# Nanobody mutations at a helix-and-strand site on a monooxygenase

A phenylalanine stands on a helix of the target, in a site where other nonpolar side chains mingle with threonines and an asparagine, next to strands bearing isoleucine and leucine. The target is an antibiotic biosynthesis monooxygenase from Bacillales, possibly a single domain of it, and the binder is a 116-residue nanobody. Every structure and every effect on binding reported here comes from computation, not from experiment.

Target sequence: MIIIHAKMTIDSTKEAKFLEEMTSLLELSRAEEGNISYDLTKQTDRENEFIMLEIWKDVNAVTAHNTSAHFTAFAEKAKDYLTAPIQINLFEANKLK

Starting nanobody: QVQLQESGGGLVQPGGSLRLSCAASGDVLLITKIGWYRQSPGKQRELVATITVYGKTDHVYSVKGRFTISRENAKNAWYLQMNSLKPEDTGVYYCHATLAYGLESWGQGTQVTVSS

Structure prediction before any mutation:
Amino acid sequence: MIIIHAKMTIDSTKEAKFLEEMTSLLELSRAEEGNISYDLTKQTDRENEFIMLEIWKDVNAVTAHNTSAHFTAFAEKAKDYLTAPIQINLFEANKLK
Amino acid sequence: QVQLQESGGGLVQPGGSLRLSCAASGDVLLITKIGWYRQSPGKQRELVATITVYGKTDHVYSVKGRFTISRENAKNAWYLQMNSLKPEDTGVYYCHATLAYGLESWGQGTQVTVSS
Repeated sequence: MIIIHAKMTIDSTKEAKFLEEMTSLLELSRAEEGNISYDLTKQTDRENEFIMLEIWKDVNAVTAHNTSAHFTAFAEKAKDYLTAPIQINLFEANKLK
Repeated sequence: QVQLQESGGGLVQPGGSLRLSCAASGDVLLITKIGWYRQSPGKQRELVATITVYGKTDHVYSVKGRFTISRENAKNAWYLQMNSLKPEDTGVYYCHATLAYGLESWGQGTQVTVSS
């Protein structure tokens, strides 16, 4: 099981447009066979900071996601919204409960 | 973070062959495409060949038929087989990784010199 935390710092003037674009990404990513969960969260104590919390079945599922049309289209547009490089943490894990 | 390490460069005569290797470490799951670039003296860094994570390759016209990019079956290593080398192929060769979220990583480069 693969866990991904992707932290995004977004231009505050473009947040509404960013969240609009996220609707399609969330829907299509959750529909992927290997997706366990795909959730966009916002930091409560830092404006314009979002974290995508992702859980994938295995490494093949992550590779399929990272090469998918919906993700690559988003990643290209993300350049217009971000004010800092995306910070990504990857974990291999077993669910205990 | 993805770290790339090139090896296999050196001095070779025209018509000779070299195989460059690129080994990746760190967050290798983020890699979606590997490329080889080269920089000749006094010139800008230029693309030579690419391979996607699913094995689709592309080569620039000037090296087509002479160079072949490939991936190690086990994983996290890539090669550039360079045959029929010419003096104009001289330069520093860099491994490049395209990563998820539009990120990228570069190796330190390996020198290839083609001279008699």

Numbering runs sequentially along each chain and follows no antibody scheme. Each mutant is made from the best design so far, called the reference, and is compared with it.

In the starting model, the nanobody's CDR1 touches target V59, V62, N66, T67 and L90, while CDR2 rests on target T63 and T67. CDR3 reaches the helix phenylalanine, target F71, and its surroundings.

## 1. V to T at position 53

Binder V53, in CDR2, rests against T63 on a target helix. Next to the reference, the threonine mutant is predicted to bind the target worse.

The mutant has no reliable docked structure, so its contacts are unknown. Threonine keeps the branched shape of valine but trades a methyl for a hydroxyl, which suggests that nonpolar surface matters here. The reference keeps V53.

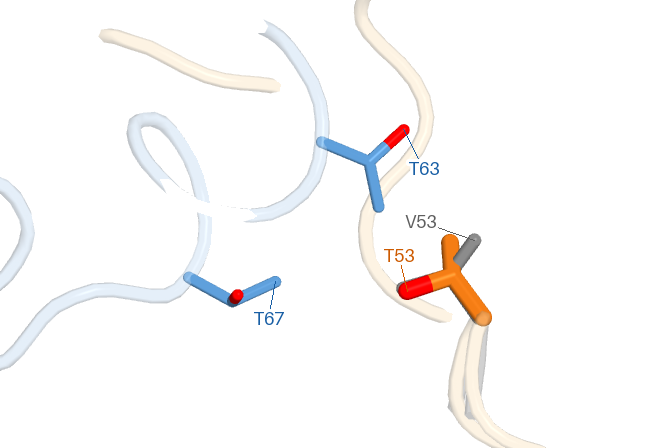
V to T at position 53 beside target T63 and T67, with the old side chain gray, the new one orange and target residues blue. The close-ups each come from a single predicted structure, whose polar contacts are dashed; the text counts only contacts that most of the models share.

## 2. L to N at position 30

Binder L30, in CDR1, lies against L90 on a target strand. Here asparagine lowers predicted binding sharply.

The model cannot place this mutant with confidence. A leucine pair shields nonpolar surface from water, and a shorter, polar amide is probably a poor substitute for one half of it. L30 stays.

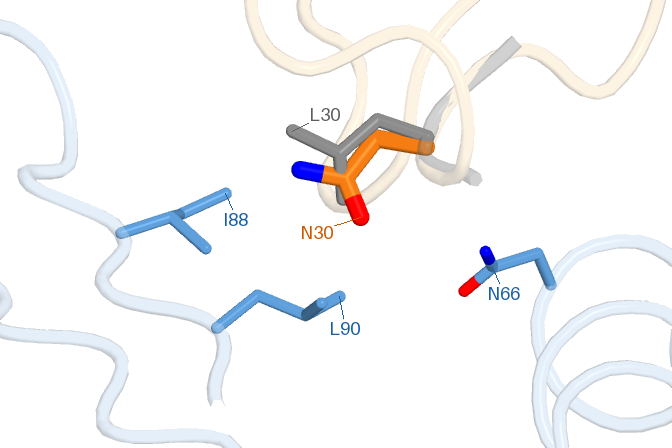
L to N at position 30, shown with target N66, I88 and L90.

## 3. Y to E at position 101

Binder Y101, in CDR3, sits among target A6, F71, I86 and I88 and hydrogen-bonds to target E54. For the glutamate mutant, computed affinity falls far below that of the reference.

No dependable pose emerges. The mutation removes a ring from hydrophobic surroundings and would bring a negative charge toward the acidic target E54, both plausible costs. The mutant is dropped.

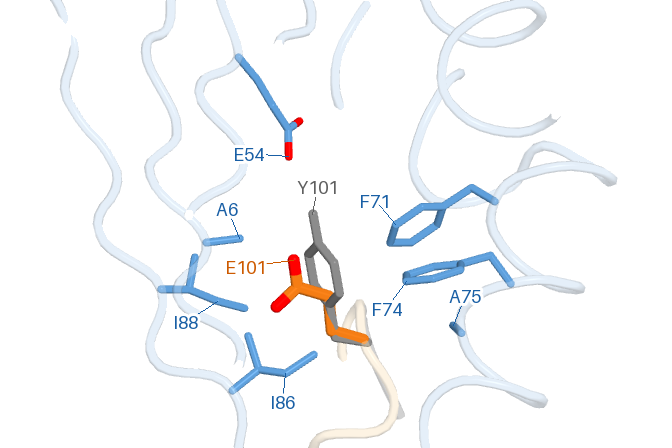
Y to E at position 101, laid onto the reference pose among target A6, E54, F71, I86 and I88.

## 4. L to R at position 30

The binder leucine that meets target L90 now becomes arginine. What happens to predicted binding is that it goes down steeply.

The docking is again uncertain. Arginine has a nonpolar stem, but its charged tip needs water or polar partners. Together with the asparagine result, this suggests that the position needs a hydrophobic side chain. The reference is unchanged.

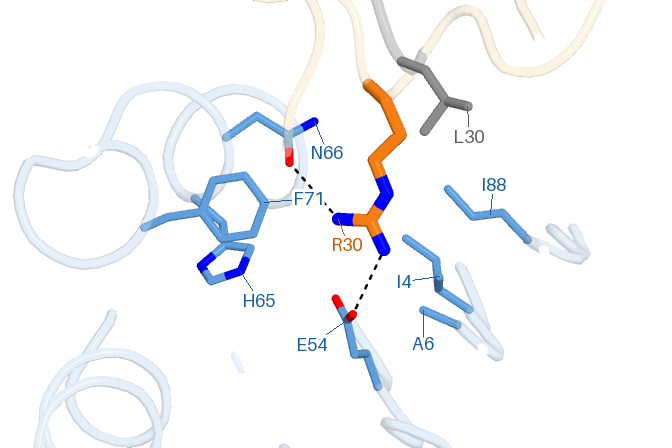
L to R at position 30, with target I4, A6, E54, H65, N66, F71 and I88.

## 5. A to L at position 100

Binder A100, in CDR3, touches target N66 and F71. Next to the reference, the leucine mutant binds much worse in the prediction.

There is no trustworthy structure to inspect. Alanine already reaches the target with a single methyl, so the likeliest explanation is that leucine finds too little room. A100 is retained.

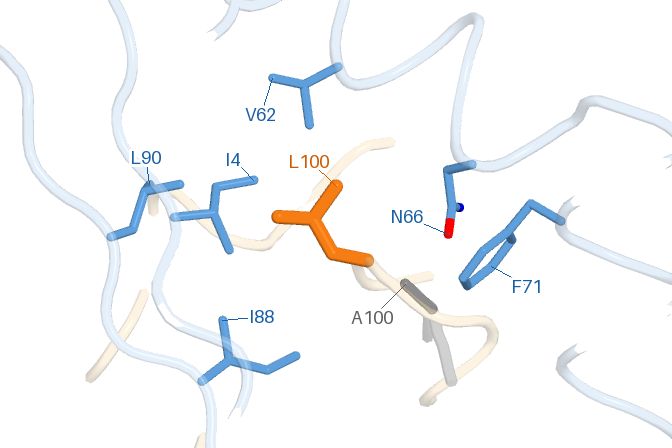
A to L at position 100, near target V62, N66, F71, I88 and L90.

## 6. V to N at position 53

Asparagine replaces the CDR2 valine that leans on target T63. Here the mutation greatly lowers modelled binding.

The complex does not settle into a convincing arrangement. Asparagine gives up both the nonpolar character of valine and its branch next to the backbone, which may be why it costs more than threonine. The reference keeps its valine.

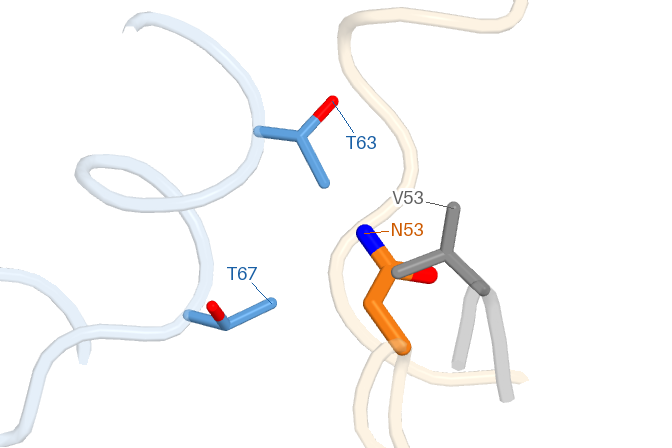
V to N at position 53, beside target T63 and T67.

## 7. G to S at position 102

Binder G102, in CDR3, only grazes target A75. For the serine mutant, predicted affinity relative to the reference rises.

Binder S102 brushes target A75, E76 and K79, and its neighbor Y101 gains contact with target F74. The serine's own contacts are light, so the benefit may be indirect: a residue less flexible than glycine could steady the loop and help seat the ring beside it. This mutant becomes the reference.

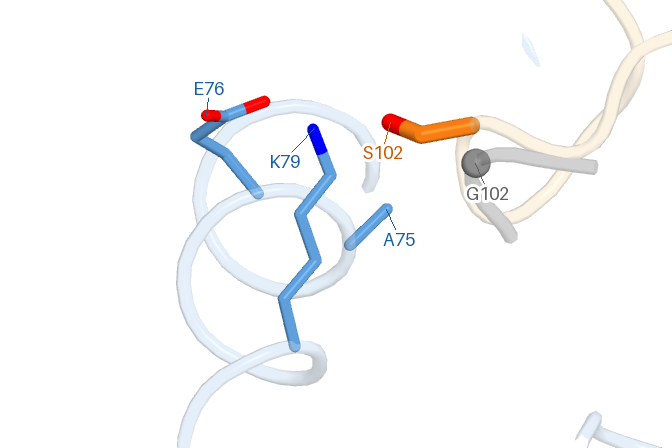
G to S at position 102, with target A75, E76 and K79.

## 8. T to D at position 32

Binder T32, in CDR1, lies against N66 and T67 on a target helix. With aspartate, computed binding goes down by a wide margin.

No credible pose is found. Although its partners are polar, neither offers a positive charge, and pressing a carboxylate against them would probably cost much of its hydration. The branched shape of threonine is lost too. T32 stays.

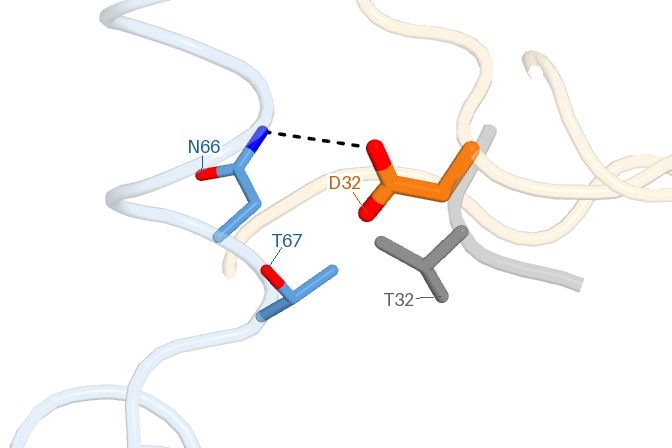
T to D at position 32, beside target N66 and T67.

## 9. V to L at position 53

Binder V53, in contact with target T63, is lengthened by one carbon. Next to the reference, the leucine mutant is expected to bind far worse.

Its placement on the target is uncertain. Since leucine is also nonpolar, hydrophobicity alone appears insufficient, and the extra length or shifted branch point may spoil a close fit. The mutation is not kept.

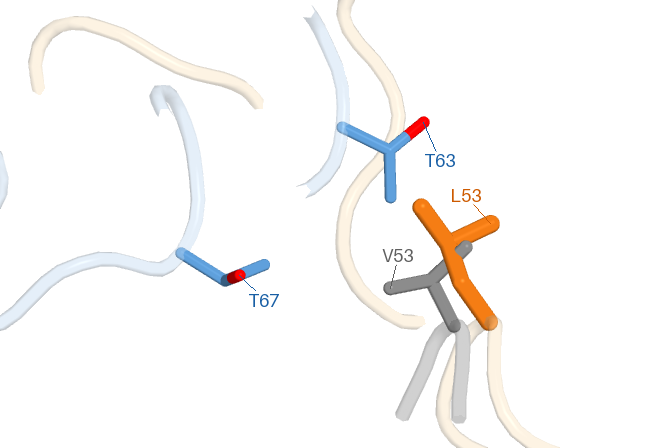
V to L at position 53, shown with target T63 and T67.

## 10. Y to D at position 54

In the current reference, binder Y54 in CDR2 covers target T63 and T67. Here aspartate lowers predicted binding.

Binder D54 holds no persistent contact with the target. A broad ring can span threonines one helical turn apart, whereas a short, charged side chain is likely to favor the solvent. Y54 remains.

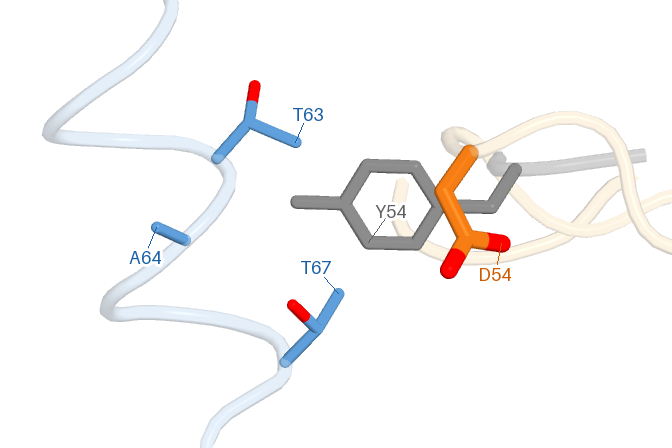
Y to D at position 54, with target T63, A64 and T67.

## 11. Y to W at position 101

Binder Y101 now contacts target F71, F74, I86 and I88. For the tryptophan mutant, modelled affinity relative to the reference rises.

Binder W101 keeps those partners and also reaches target A6, M8, A75 and A78, while binder S102 gains a hydrogen bond to target E76. The larger ring system seems to fill a hydrophobic pocket between helix and strands more completely, a reading that also fits the predicted loss with glutamate. The reference now carries S102 and W101.

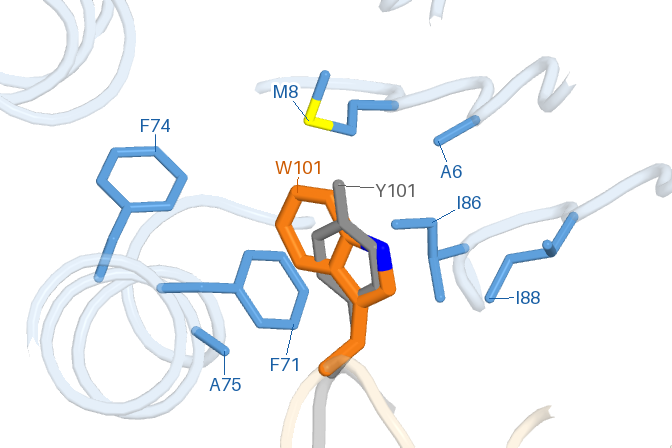
Y to W at position 101, among target A6, M8, F71, F74, A75, I86 and I88.

## 12. D to Y at position 27

Binder D27, in CDR1, touches target L90. What happens to predicted binding with tyrosine is that it goes up.

Binder Y27 lies along target N89 as well as L90, and the nanobody's framework residue Q1 gains a hydrogen bond to the backbone of target I88. An aromatic face is probably a better cover for this strand than a carboxylate next to a leucine. Y27 joins S102 and W101 in the reference.

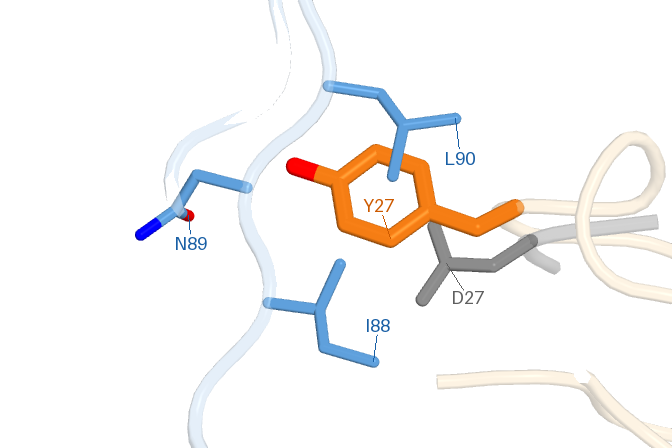
D to Y at position 27, beside target I88, N89 and L90.

## 13. T to I at position 32

Isoleucine takes the place of the binder threonine that meets target N66 and T67. Next to the reference, this mutant is predicted to bind about equally well.

Binder I32 touches the same residues. The threonine hydroxyl therefore looks dispensable, and what may count is the branch next to the backbone, which isoleucine shares and aspartate lacks. With no clear gain, the reference keeps T32.

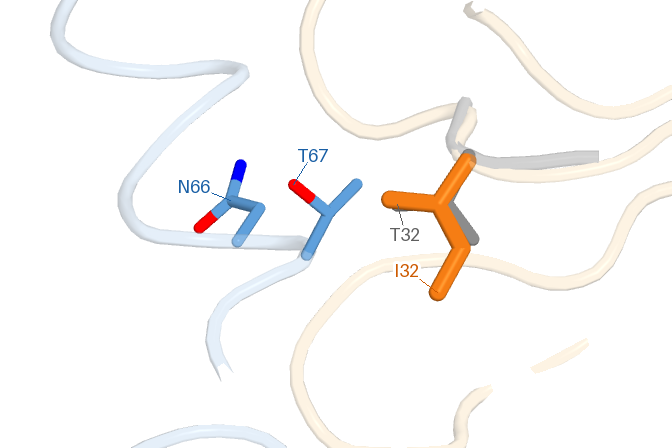
T to I at position 32, with target N66 and T67.

## 14. L to F at position 103

Binder L103, in CDR3, rests on I86 in a target loop. Here phenylalanine lowers computed binding.

Binder F103 still touches target I86 but finds no new partner, and the hydrogen bond from binder Q1 to the target I88 backbone disappears. The rigid ring may nudge the nanobody away from its best seating on the strand. L103 stays.

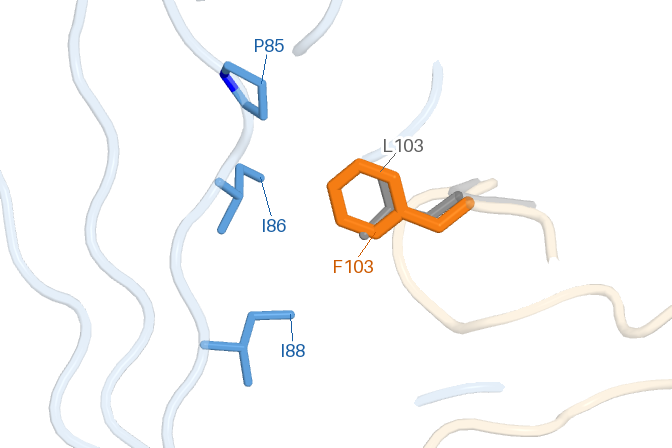
L to F at position 103, near target P85, I86 and I88.

## 15. V to Y at position 53

Binder V53, still against target T63, becomes tyrosine. For this mutant, predicted affinity falls well below that of the reference.

Binder Y53 keeps the contact with target T63 and adds none, so the contacts do not account for so large a loss. Taken with threonine, asparagine and leucine, the result suggests a spot suited to a small, branched, nonpolar residue. The mutant is set aside.

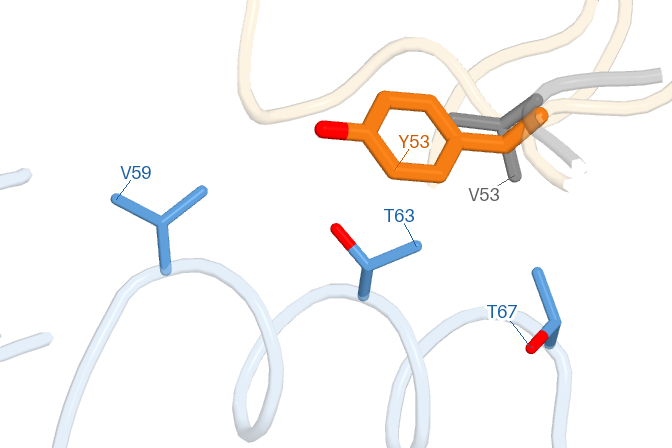
V to Y at position 53, with target V59, T63 and T67.

## 16. L to F at position 30

In the present reference, binder L30 contacts both I88 and L90 of the target. With phenylalanine, modelled binding goes down heavily.

Binder F30 touches target I4 and I88 but leaves L90. Binder Y27 also loses target N89, and binder Q1 loses its hydrogen bond to the I88 backbone. The ring is suitably nonpolar, but its bulk seems to disturb neighboring contacts along the strand. The reference keeps L30.

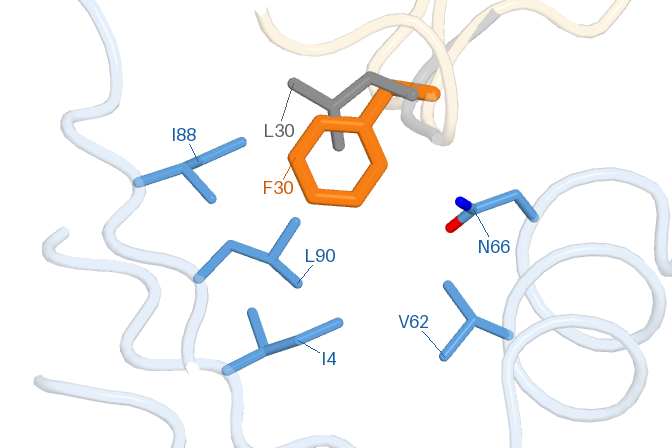
L to F at position 30, among target I4, V62, N66, I88 and L90.

## 17. T to Q at position 32

Binder T32, resting on target N66 and T67, becomes glutamine. Next to the reference, the mutant is computed to bind worse.

Binder Q32 hydrogen-bonds to the backbone of target N66, but the earlier packing is gone, as is the bond from binder Q1 to target I88. The new hydrogen bond apparently does not repay the close fit that threonine or isoleucine provides. T32 is retained.

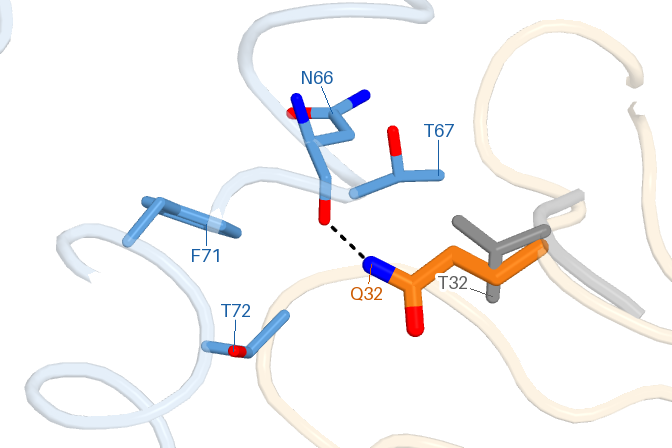
T to Q at position 32, beside target N66, T67, F71 and T72.

## 18. L to V at position 30

The binder leucine that bridges target I88 and L90 is shortened to valine. Here the mutation lowers predicted binding drastically.

Binder V30 keeps target L90 but no longer reaches I88. With larger, smaller, polar and charged replacements all faring poorly, the position appears to need both the chemistry and the dimensions of leucine. The reference is unchanged.

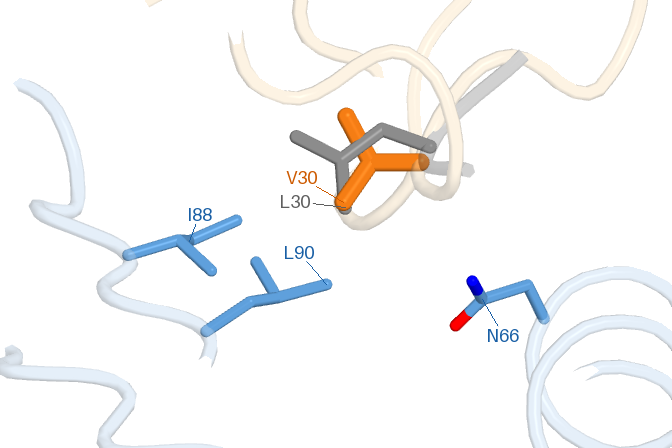
L to V at position 30, with target N66, I88 and L90.

## 19. S to A at position 102

Binder S102 hydrogen-bonds to target E76. For the alanine mutant, expected affinity relative to the reference stays about level.

Binder A102 cannot make that bond and only skims target A75, E76 and K79. The bond thus seems to contribute little, and serine's earlier advantage may come mostly from replacing glycine with a small side chain. S102 stays.

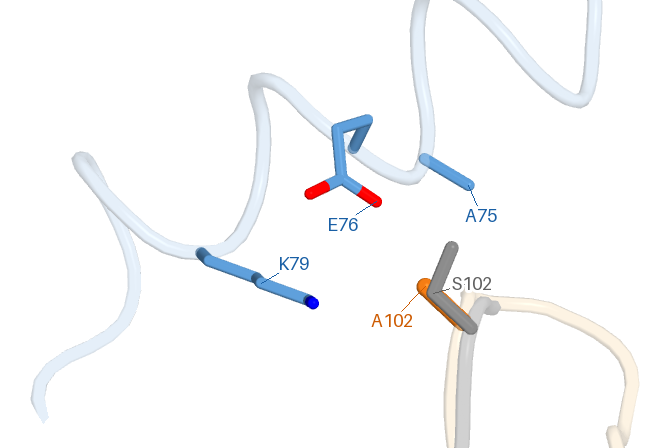
S to A at position 102, beside target A75, E76 and K79.

## The best design and what this target wants

The best design is mutant 12, which carries G to S at position 102, Y to W at position 101 and D to Y at position 27. It is predicted to bind far better than the starting nanobody, and its interface is modelled with confidence.

Final nanobody: QVQLQESGGGLVQPGGSLRLSCAASGYVLLITKIGWYRQSPGKQRELVATITVYGKTDHVYSVKGRFTISRENAKNAWYLQMNSLKPEDTGVYYCHATLAWSLESWGQGTQVTVSS

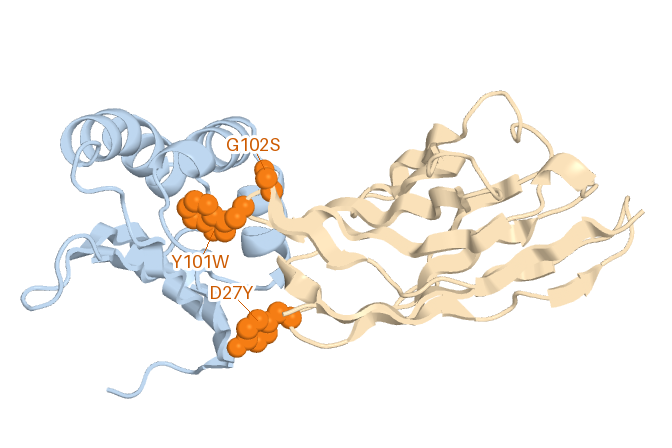
The whole final complex, with the target pale blue, the binder pale orange and side chains that differ from the start as orange spheres.

In CDR3, the predictions favor a large aromatic at binder position 101, with tryptophan the best tried for the pocket that includes target M8, F71, F74, I86 and I88. They favor small residues on either side: alanine at 100, and serine or alanine at 102. At 103, leucine suits target I86 better than phenylalanine does.

Along the target strand from I88 to L90, they favor leucine at binder position 30 and tyrosine over aspartate at 27. Binder L29 and Q1 also contact this region but remain untested. Against the target helix bearing T63, N66 and T67, they favor valine at binder position 53, tyrosine over aspartate at 54, and a branched threonine or isoleucine at 32.

The predictions argue against charge at binder positions 30, 32, 54 and 101, against polar replacements at 30 and 53, and against extra bulk at 30, 53, 100 and 103. Overall, they favor nonpolar side chains matched to the available space, and give little reason to trade close packing for a hydrogen bond.